# Mutations in a nanobody designed against a Polymorphobacter monooxygenase

The target is the antibiotic biosynthesis monooxygenase from Polymorphobacter.

Target sequence: MIIIIARAEVDPEALEIVEAAMAKMMRATWEEPGCISYSMAVEDRERGIISVVERWEDEAAIKRHFAMPHMAIFNAAVAGHGRSMDAKMYDAANERALPA

Starting nanobody, numbered sequentially along the chain: EVQLVESGGGQVETGGSLRLSCQASGSVSGIYLMAWFRQRPGKEREFVATISLVDDTTTYGSSVKGRFTISRDNAKSTVYLQMNSLKPEDTAVYYCYANLAYSGSWGQGTQVTVSS

Predicted starting complex, target first:
């Protein structure tokens, strides 16, 4: 399993446009083969901070995701509103319940 | 960084054809998908066609499906848009778009004008 943790800063005045694009992107991504979960949420509206957590079955699923039309449509819709982006990918194994 | 240069725009009569080209240069190995968008007069920029560089899967906007064909030449880092059966409503600036993982690059745009 692969986990992606990302944090983006966007222009706060563009959040309405960005949130609408995020909603469409998430709905399309949930239907992709190999997507376990996909979440984008506004963490801080005043600073324009968006938190992203993704879980994928494998790296091949992620590469197909980057080549999906909805990925291009999303990136195009938010182009020019972004200030920064940090994204890291982690290999994850041995999922288990929280300790009792 | 990726640079994109469109060519092949121009004026054509209704029912005619045009072929647009987009040459990609720079860090092209990071591109996952190439796309065409267009902006019609007074409208927002809209999706036209995509081609995946992972598996060559193509998709089309409903208004152009069956009339437009996206293709690519891997050796030249070039994507094409063959536009057939053109209509006045296809009049727009056509933009090439390269999608990387979390970002993309736009071309400068090329004007397509379809006369009645």

All structures and binding effects described here are computed, not measured.

## L33A and V54I

The first mutant combines L33A and V54I and is predicted to improve binding. In CDR1, Leu33 rests against the target's Ala67 and Met68, whereas the shorter alanine reaches only Ala67. In CDR2, valine and isoleucine at position 54 both meet that same alanine. Trimming one side chain while enlarging the other may improve the fit around it, but their contributions cannot be separated. This mutant becomes the parent sequence.

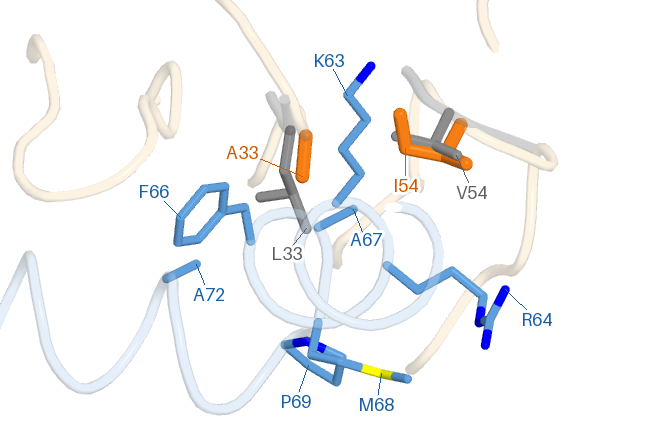
L33A and V54I, with old side chains in gray, new ones in orange and target residues, including Ala67 and Met68, in blue. Each close-up shows one of several predicted models, with close polar atoms joined by dashes; some don't hold up in repeat predictions, and the text doesn't count them.

## N99F and Y102M

Together, N99F and Y102M are predicted to be severely damaging. In the parent's CDR3, Asn99 hydrogen-bonds to the target's Asn75 and Phe66 backbone, while Tyr102 lies against the target's Phe66, Met71 and Met85. Phenylalanine cannot make the amide's hydrogen bonds, and methionine replaces a rigid ring with a flexible chain. Either could matter, but the mutant cannot be placed reliably on the target, and the parent is kept.

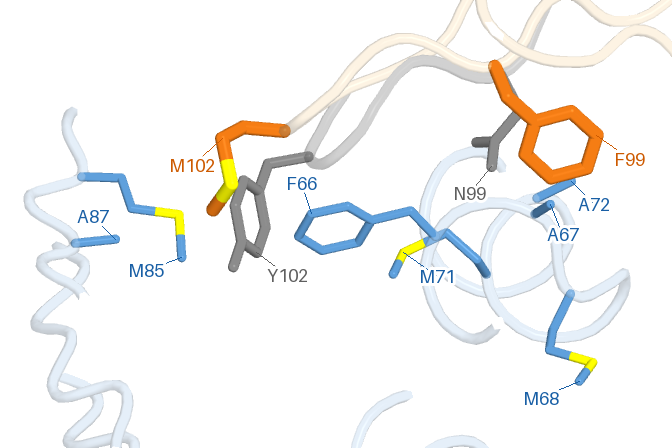
N99F and Y102M, with target residues including Phe66, Met71 and Met85.

## T57S and G104D

Introducing T57S and G104D is predicted to impair binding, so neither is retained. Position 57 has no lasting contact before or after, and Asp104 only grazes the target's Asn75. The binder's Tyr97 gains a hydrogen bond to that asparagine but loses packing against it and the target's Ala76. Meanwhile, the target's Ala72 exchanges contact with the binder's Asn99 for contact with Phe37. These mixed changes offer no clear explanation.

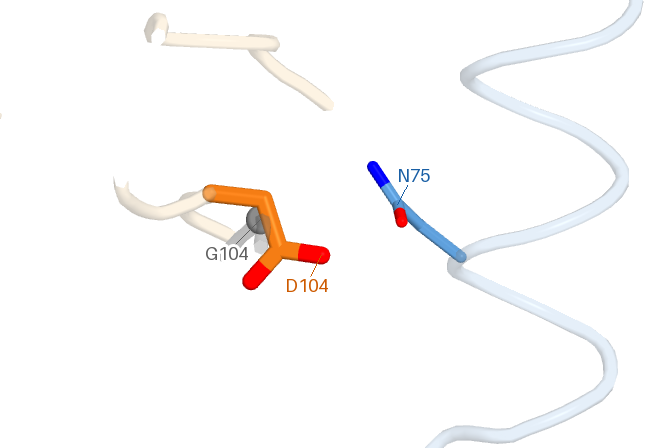
G104D beside the target's Asn75.

## T59V

On its own, T59V is predicted to be damaging. Both side chains sit against the target's Pro69, although elsewhere the binder's Tyr97 loses its packing with the target's Asn75. Valine has nearly the shape of threonine, with a methyl group in place of the hydroxyl. The hydroxyl may therefore be useful, perhaps by facing water or supporting CDR2. Threonine stays.

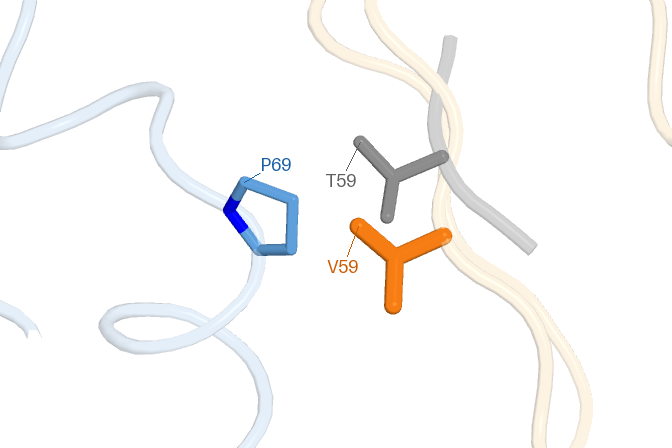
T59V next to Pro69 of the target.

## A101E and Y102L

The CDR3 mutations A101E and Y102L are predicted to impair binding and are set aside. Glu101 preserves alanine's contact with the target's Phe66. Leu102, however, only brushes the target's Met71, Asn75, Met85 and Ala87, where tyrosine fits closely against Phe66, Met71 and Met85. The binder's Tyr97 also loses packing against the target's Asn75. Leucine may be too short for this hydrophobic patch, and a charge beside it may add a cost.

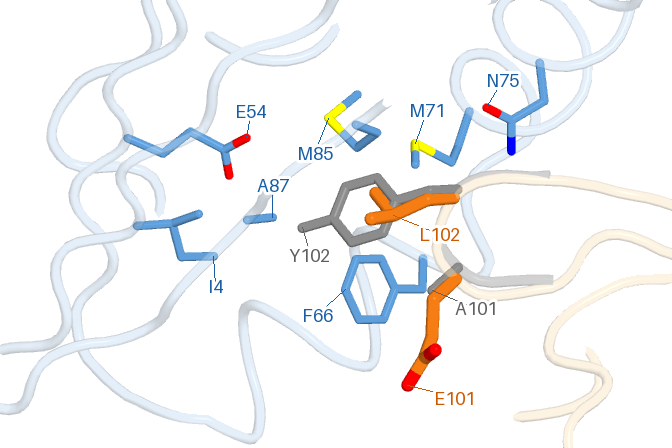
A101E and Y102L among target residues including Phe66, Met71 and Met85.

## G104P

The single mutation G104P is predicted to be advantageous. Glycine at this CDR3 position has no persistent partner, but proline settles against the target's Asn75. The binder's Tyr97 gains a hydrogen bond to that residue while losing contact with the target's Ala76, and the binder's Phe37 replaces Asn99 against the target's Ala72.

Similar shifts occur in the Asp104 mutant, so they are unlikely to explain the benefit alone. More plausibly, the proline ring supplies a compact contact surface and stiffens the loop. Pro104 joins the parent sequence.

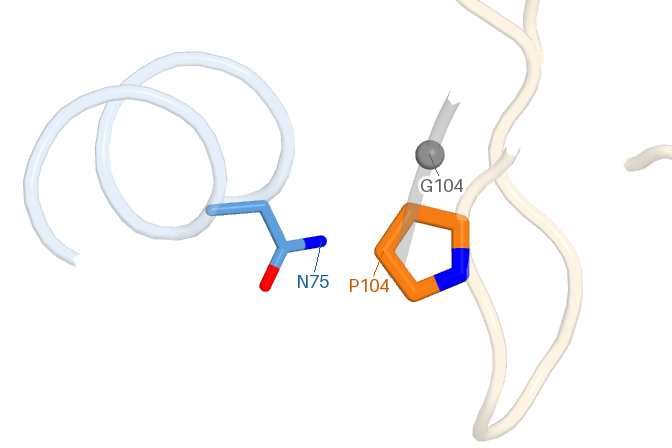
G104P with Asn75 of the target.

## N99D and A101P

Pairing N99D with A101P is predicted to impair binding greatly. Pro101 still meets the target's Phe66, but Asp99 makes only glancing contacts, without asparagine's hydrogen bonds to the target's Asn75 and Phe66 backbone. Aspartate matches asparagine in size, yet it is charged and cannot donate a hydrogen bond. That may account for the result, although proline could also distort the loop. The parent is unchanged.

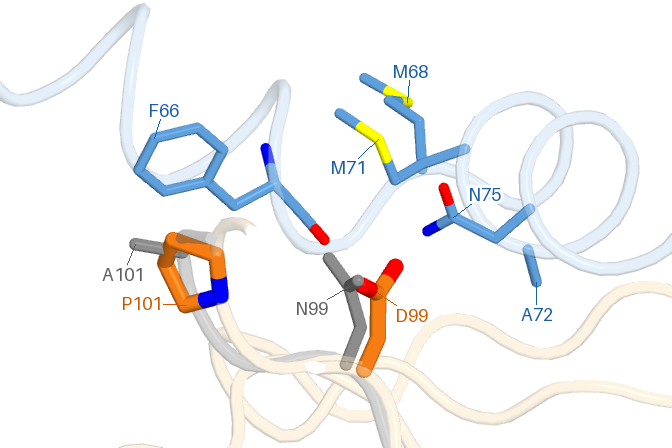
N99D and A101P near target residues including Phe66, Met71 and Asn75.

## T59K and Y102F

The combination of T59K and Y102F is predicted to be highly damaging and is dropped. Lys59 remains against the target's Pro69. Tyr102, whose steady partner in this parent is the target's Met85, gives way to a phenylalanine touching both Met85 and Ala87. The contacts do not explain so large an effect; the long, charged lysine and the missing tyrosine hydroxyl are both candidates.

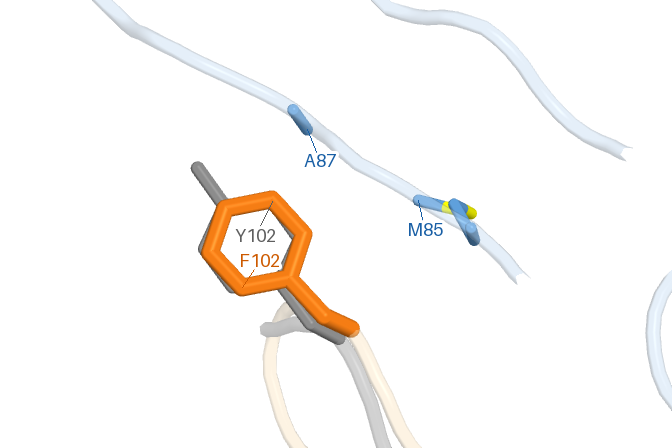
Y102F alongside the target's Met85 and Ala87.

## P104L

P104L is predicted to impair binding sharply. Leucine still lies against the target's Asn75, but the framework residue Phe37 loses contact with the target's Ile73. Simply putting a nonpolar group at position 104 appears insufficient. Proline's compact shape or its restraint of the backbone is probably what matters, and it remains in the parent sequence.

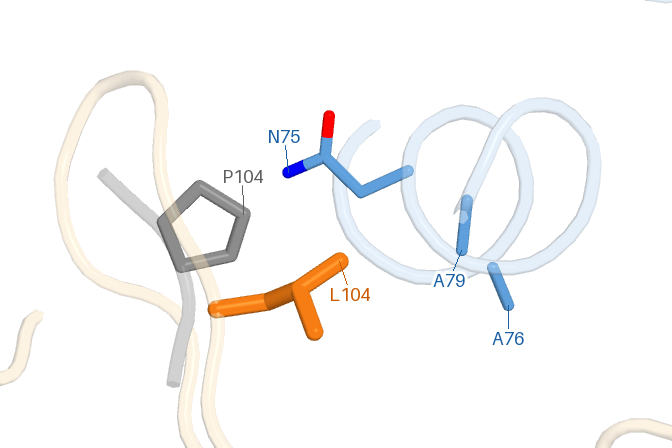
P104L with the target's Asn75, Ala76 and Ala79.

## T59A and Y97K

Made together, T59A and Y97K are predicted to be severely damaging. In the parent, Thr59 touches the target's Pro69, while Tyr97 covers the target's Ala72 and Asn75 and hydrogen-bonds to the latter. No reliable bound arrangement emerges for the mutant, so its contacts are unknown. A flexible, charged lysine is plausibly a poor substitute for a ring lying against a helix, but alanine may contribute too. Both mutations are discarded.

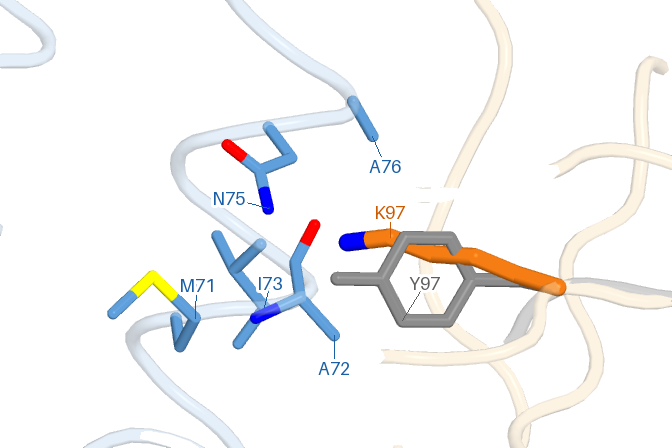
Y97K, overlaid on the earlier design's pose, with target residues including Ala72 and Asn75.

## Y32L and Y97F

Y32L with Y97F is predicted to impair binding substantially, and the parent keeps both tyrosines. Tyr32 in CDR1 spans the target's Lys63, Phe66 and Ala67, of which leucine retains only Phe66. Phe97 preserves the ring's packing but has no hydroxyl to bond with the target's Asn75. The binder's Phe37 also parts from the target's Ile73. Reduced coverage and the missing hydrogen bond could each play a part.

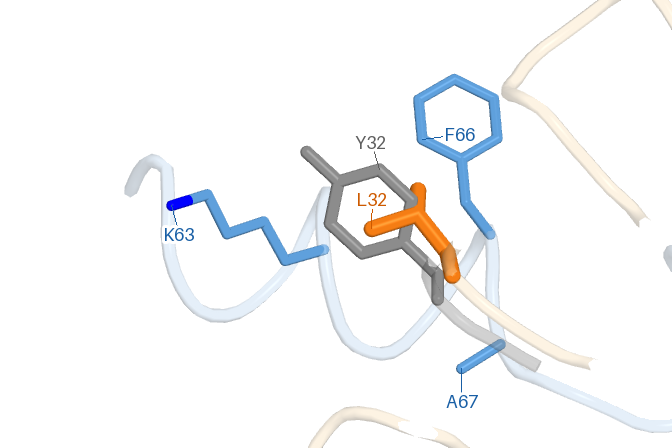
Y32L beside Lys63, Phe66 and Ala67 of the target.

## T59A and Y102A

The alanine mutations T59A and Y102A are jointly predicted to be damaging. Ala59 still reaches the target's Pro69, whereas Ala102 gives up tyrosine's contact with the target's Met85 and finds no stable replacement. Uncovering that hydrophobic surface is a reasonable explanation, though the loss of threonine may also count. Neither mutation is carried forward.

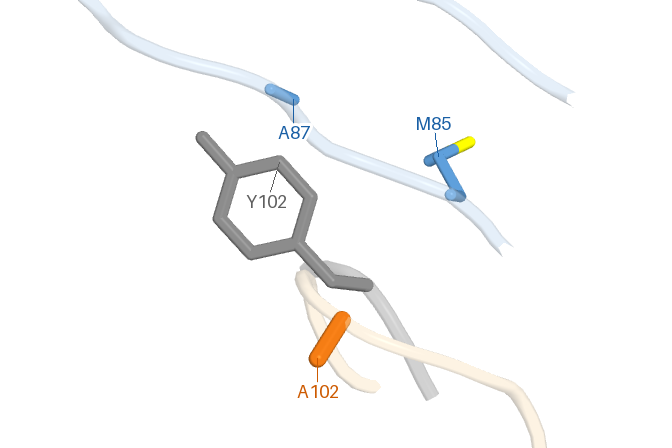
Y102A with the target's Met85 and Ala87.

## Y97F

Taken alone, Y97F is predicted to impair binding. Phenylalanine stays against the target's Ala72 but loses both the hydrogen bond and the packing with Asn75. That target residue instead bonds to the backbone of the binder's Ala101, apparently without making up the difference. The hydroxyl thus seems valuable, and Tyr97 is kept. The larger penalty of the earlier Y32L and Y97F pair, made from the same parent, suggests that Y32L adds a cost of its own.

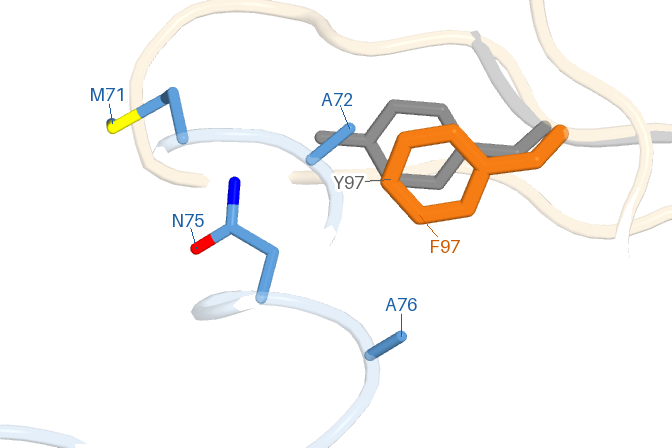
Y97F near the target's Met71, Ala72, Asn75 and Ala76.

## T59M

The mutation T59M is predicted to be strongly damaging and is not adopted. Methionine touches the target's Pro69 as threonine does, so the contacts leave the result unexplained. Considered with the milder penalty for valine in an earlier parent, it suggests that the site suits a side chain that is both small and polar.

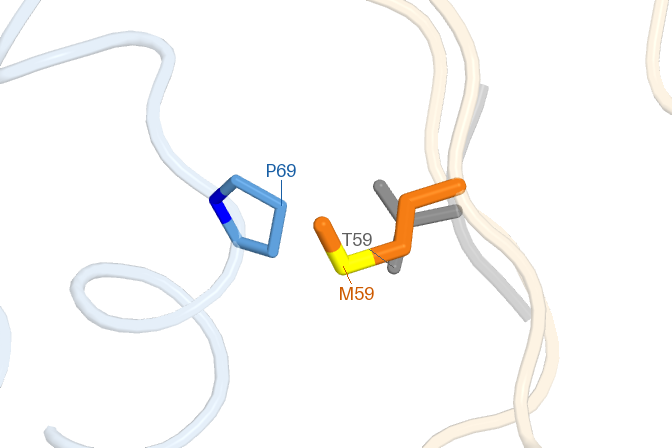
T59M beside the target's Pro69.

## Y32F and P104K

Combining Y32F and P104K is predicted to impair binding severely. The partners stay the same: Phe32 meets the target's Lys63, Phe66 and Ala67, and Lys104 meets its Asn75. Loss of proline's rigidity would fit both this result and that of P104L, but a role for the Tyr32 hydroxyl cannot be excluded. The parent sequence stands.

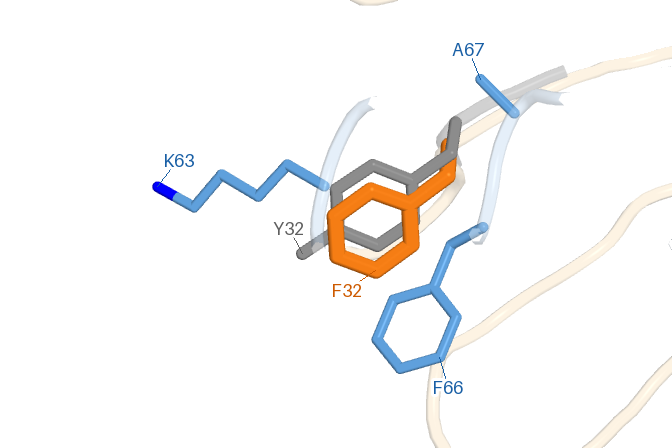
Y32F with the target's Lys63, Phe66 and Ala67.

## Y97L and A101G

Y97L and A101G are predicted to be damaging as a pair, and both are left behind. Leu97 only skims the target's Ala72 and loses tyrosine's interactions with Asn75. Gly101 lacks the methyl group that alanine sets against the target's Phe66, leaving faint contacts with Phe66, Met71 and Asn75. Both smaller residues probably loosen the fit of CDR3.

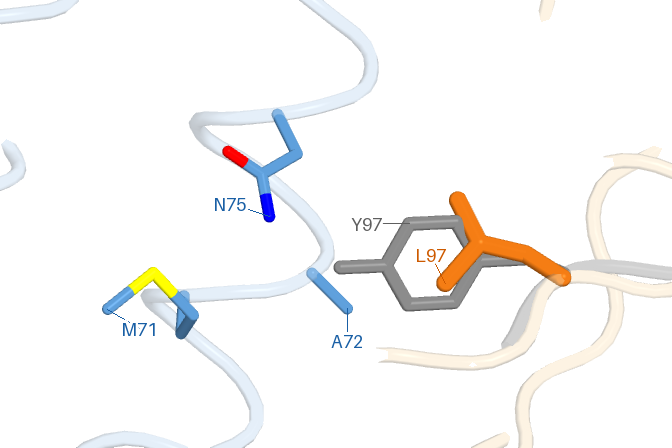
Y97L alongside the target's Met71, Ala72 and Asn75.

## Y32M and I54T

Y32M accompanied by I54T is predicted to impair binding greatly. Met32 keeps the contacts with the target's Lys63, Phe66 and Ala67, and Thr54, like isoleucine, lightly touches Lys63 and Ala67. Farther away, the binder's Asn99 loses its hydrogen bond to the target's Asn75. The contacts explain little here, though losing an aromatic ring and some nonpolar surface may worsen the fit. The parent is retained.

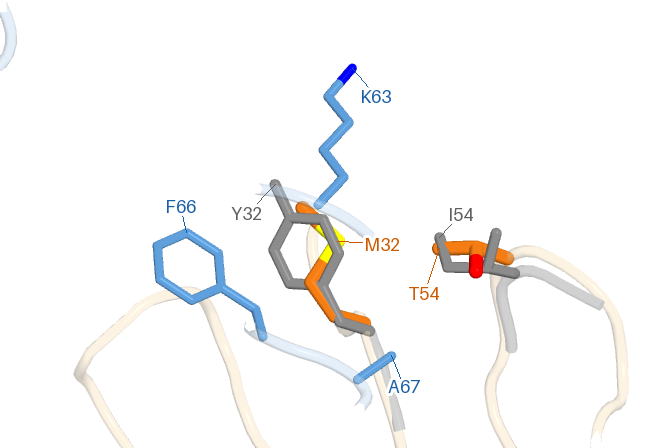
Y32M and I54T near Lys63, Phe66 and Ala67 of the target.

## L53F and D55E

The CDR2 mutations L53F and D55E are predicted to improve binding, and both are kept. Position 53 has no lasting target contact with either side chain. Glu55, a methylene longer than the unengaged aspartate, reaches the target's Arg64, and the binder's Ile54 now rests against that arginine too. Opposite charges may help, although the modelled contact is one of packing, and Phe53 could contribute indirectly. The binder's Asn99 again loses its hydrogen bond to the target's Asn75, so that bond appears dispensable.

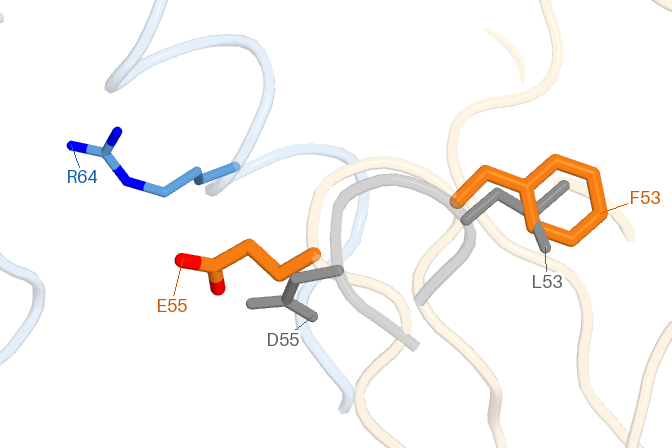
L53F and D55E with the target's Arg64.

## The resulting design

This last mutant is the best overall. It carries L33A, L53F, V54I, D55E and G104P, is predicted to bind far better than the starting nanobody, and has a confidently modelled interface.

Final sequence: EVQLVESGGGQVETGGSLRLSCQASGSVSGIYAMAWFRQRPGKEREFVATISFIEDTTTYGSSVKGRFTISRDNAKSTVYLQMNSLKPEDTAVYYCYANLAYSPSWGQGTQVTVSS

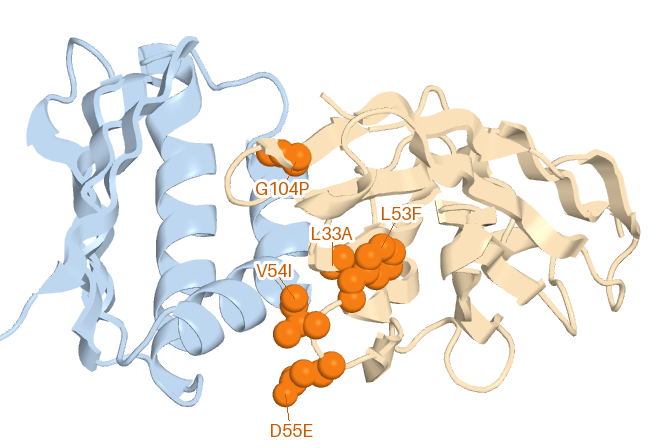
The whole final complex, with the target in pale blue, the binder in pale orange and side chains that differ from the start as orange spheres.

## What this target wants from a binder

The predictions favor a binder that covers the target's largely helical stretch from Lys63 to Ala76 and reaches the strand residues Glu54 and Met85.

In CDR3, they favor tyrosine at 97, offering a ring and a hydroxyl to the target's Asn75, and a compact, rigid proline at 104 beside the same residue. Single mutations support both, as they do the small, polar Thr59 of CDR2 against the target's Pro69.

Other preferences rest on paired mutations and are less certain. A neutral amide at 99 bonds to the backbone of the target's Phe66, and alanine at 101 rests against that residue. In the final model, Tyr102 covers the target's Phe66, Met71 and Met85 and hydrogen-bonds to its Glu54. Around the target's Lys63, Arg64 and Ala67, the favored binder residues are aromatic Tyr32, small Ala33, hydrophobic Ile54 and acidic Glu55, accompanied by Phe53. The binder's Phe37, Phe47, Thr50 and Trp106 complete the interface but are untested by mutation.

The predictions argue against removing the hydroxyl at 97, replacing Pro104 with a flexible side chain, or putting a nonpolar or long residue at 59. More tentatively, they disfavor losing the rings at 32 and 102 or adding charge in CDR3. Keeping the same contact partners is no guarantee, since several mutants do so and are still predicted to bind much less well.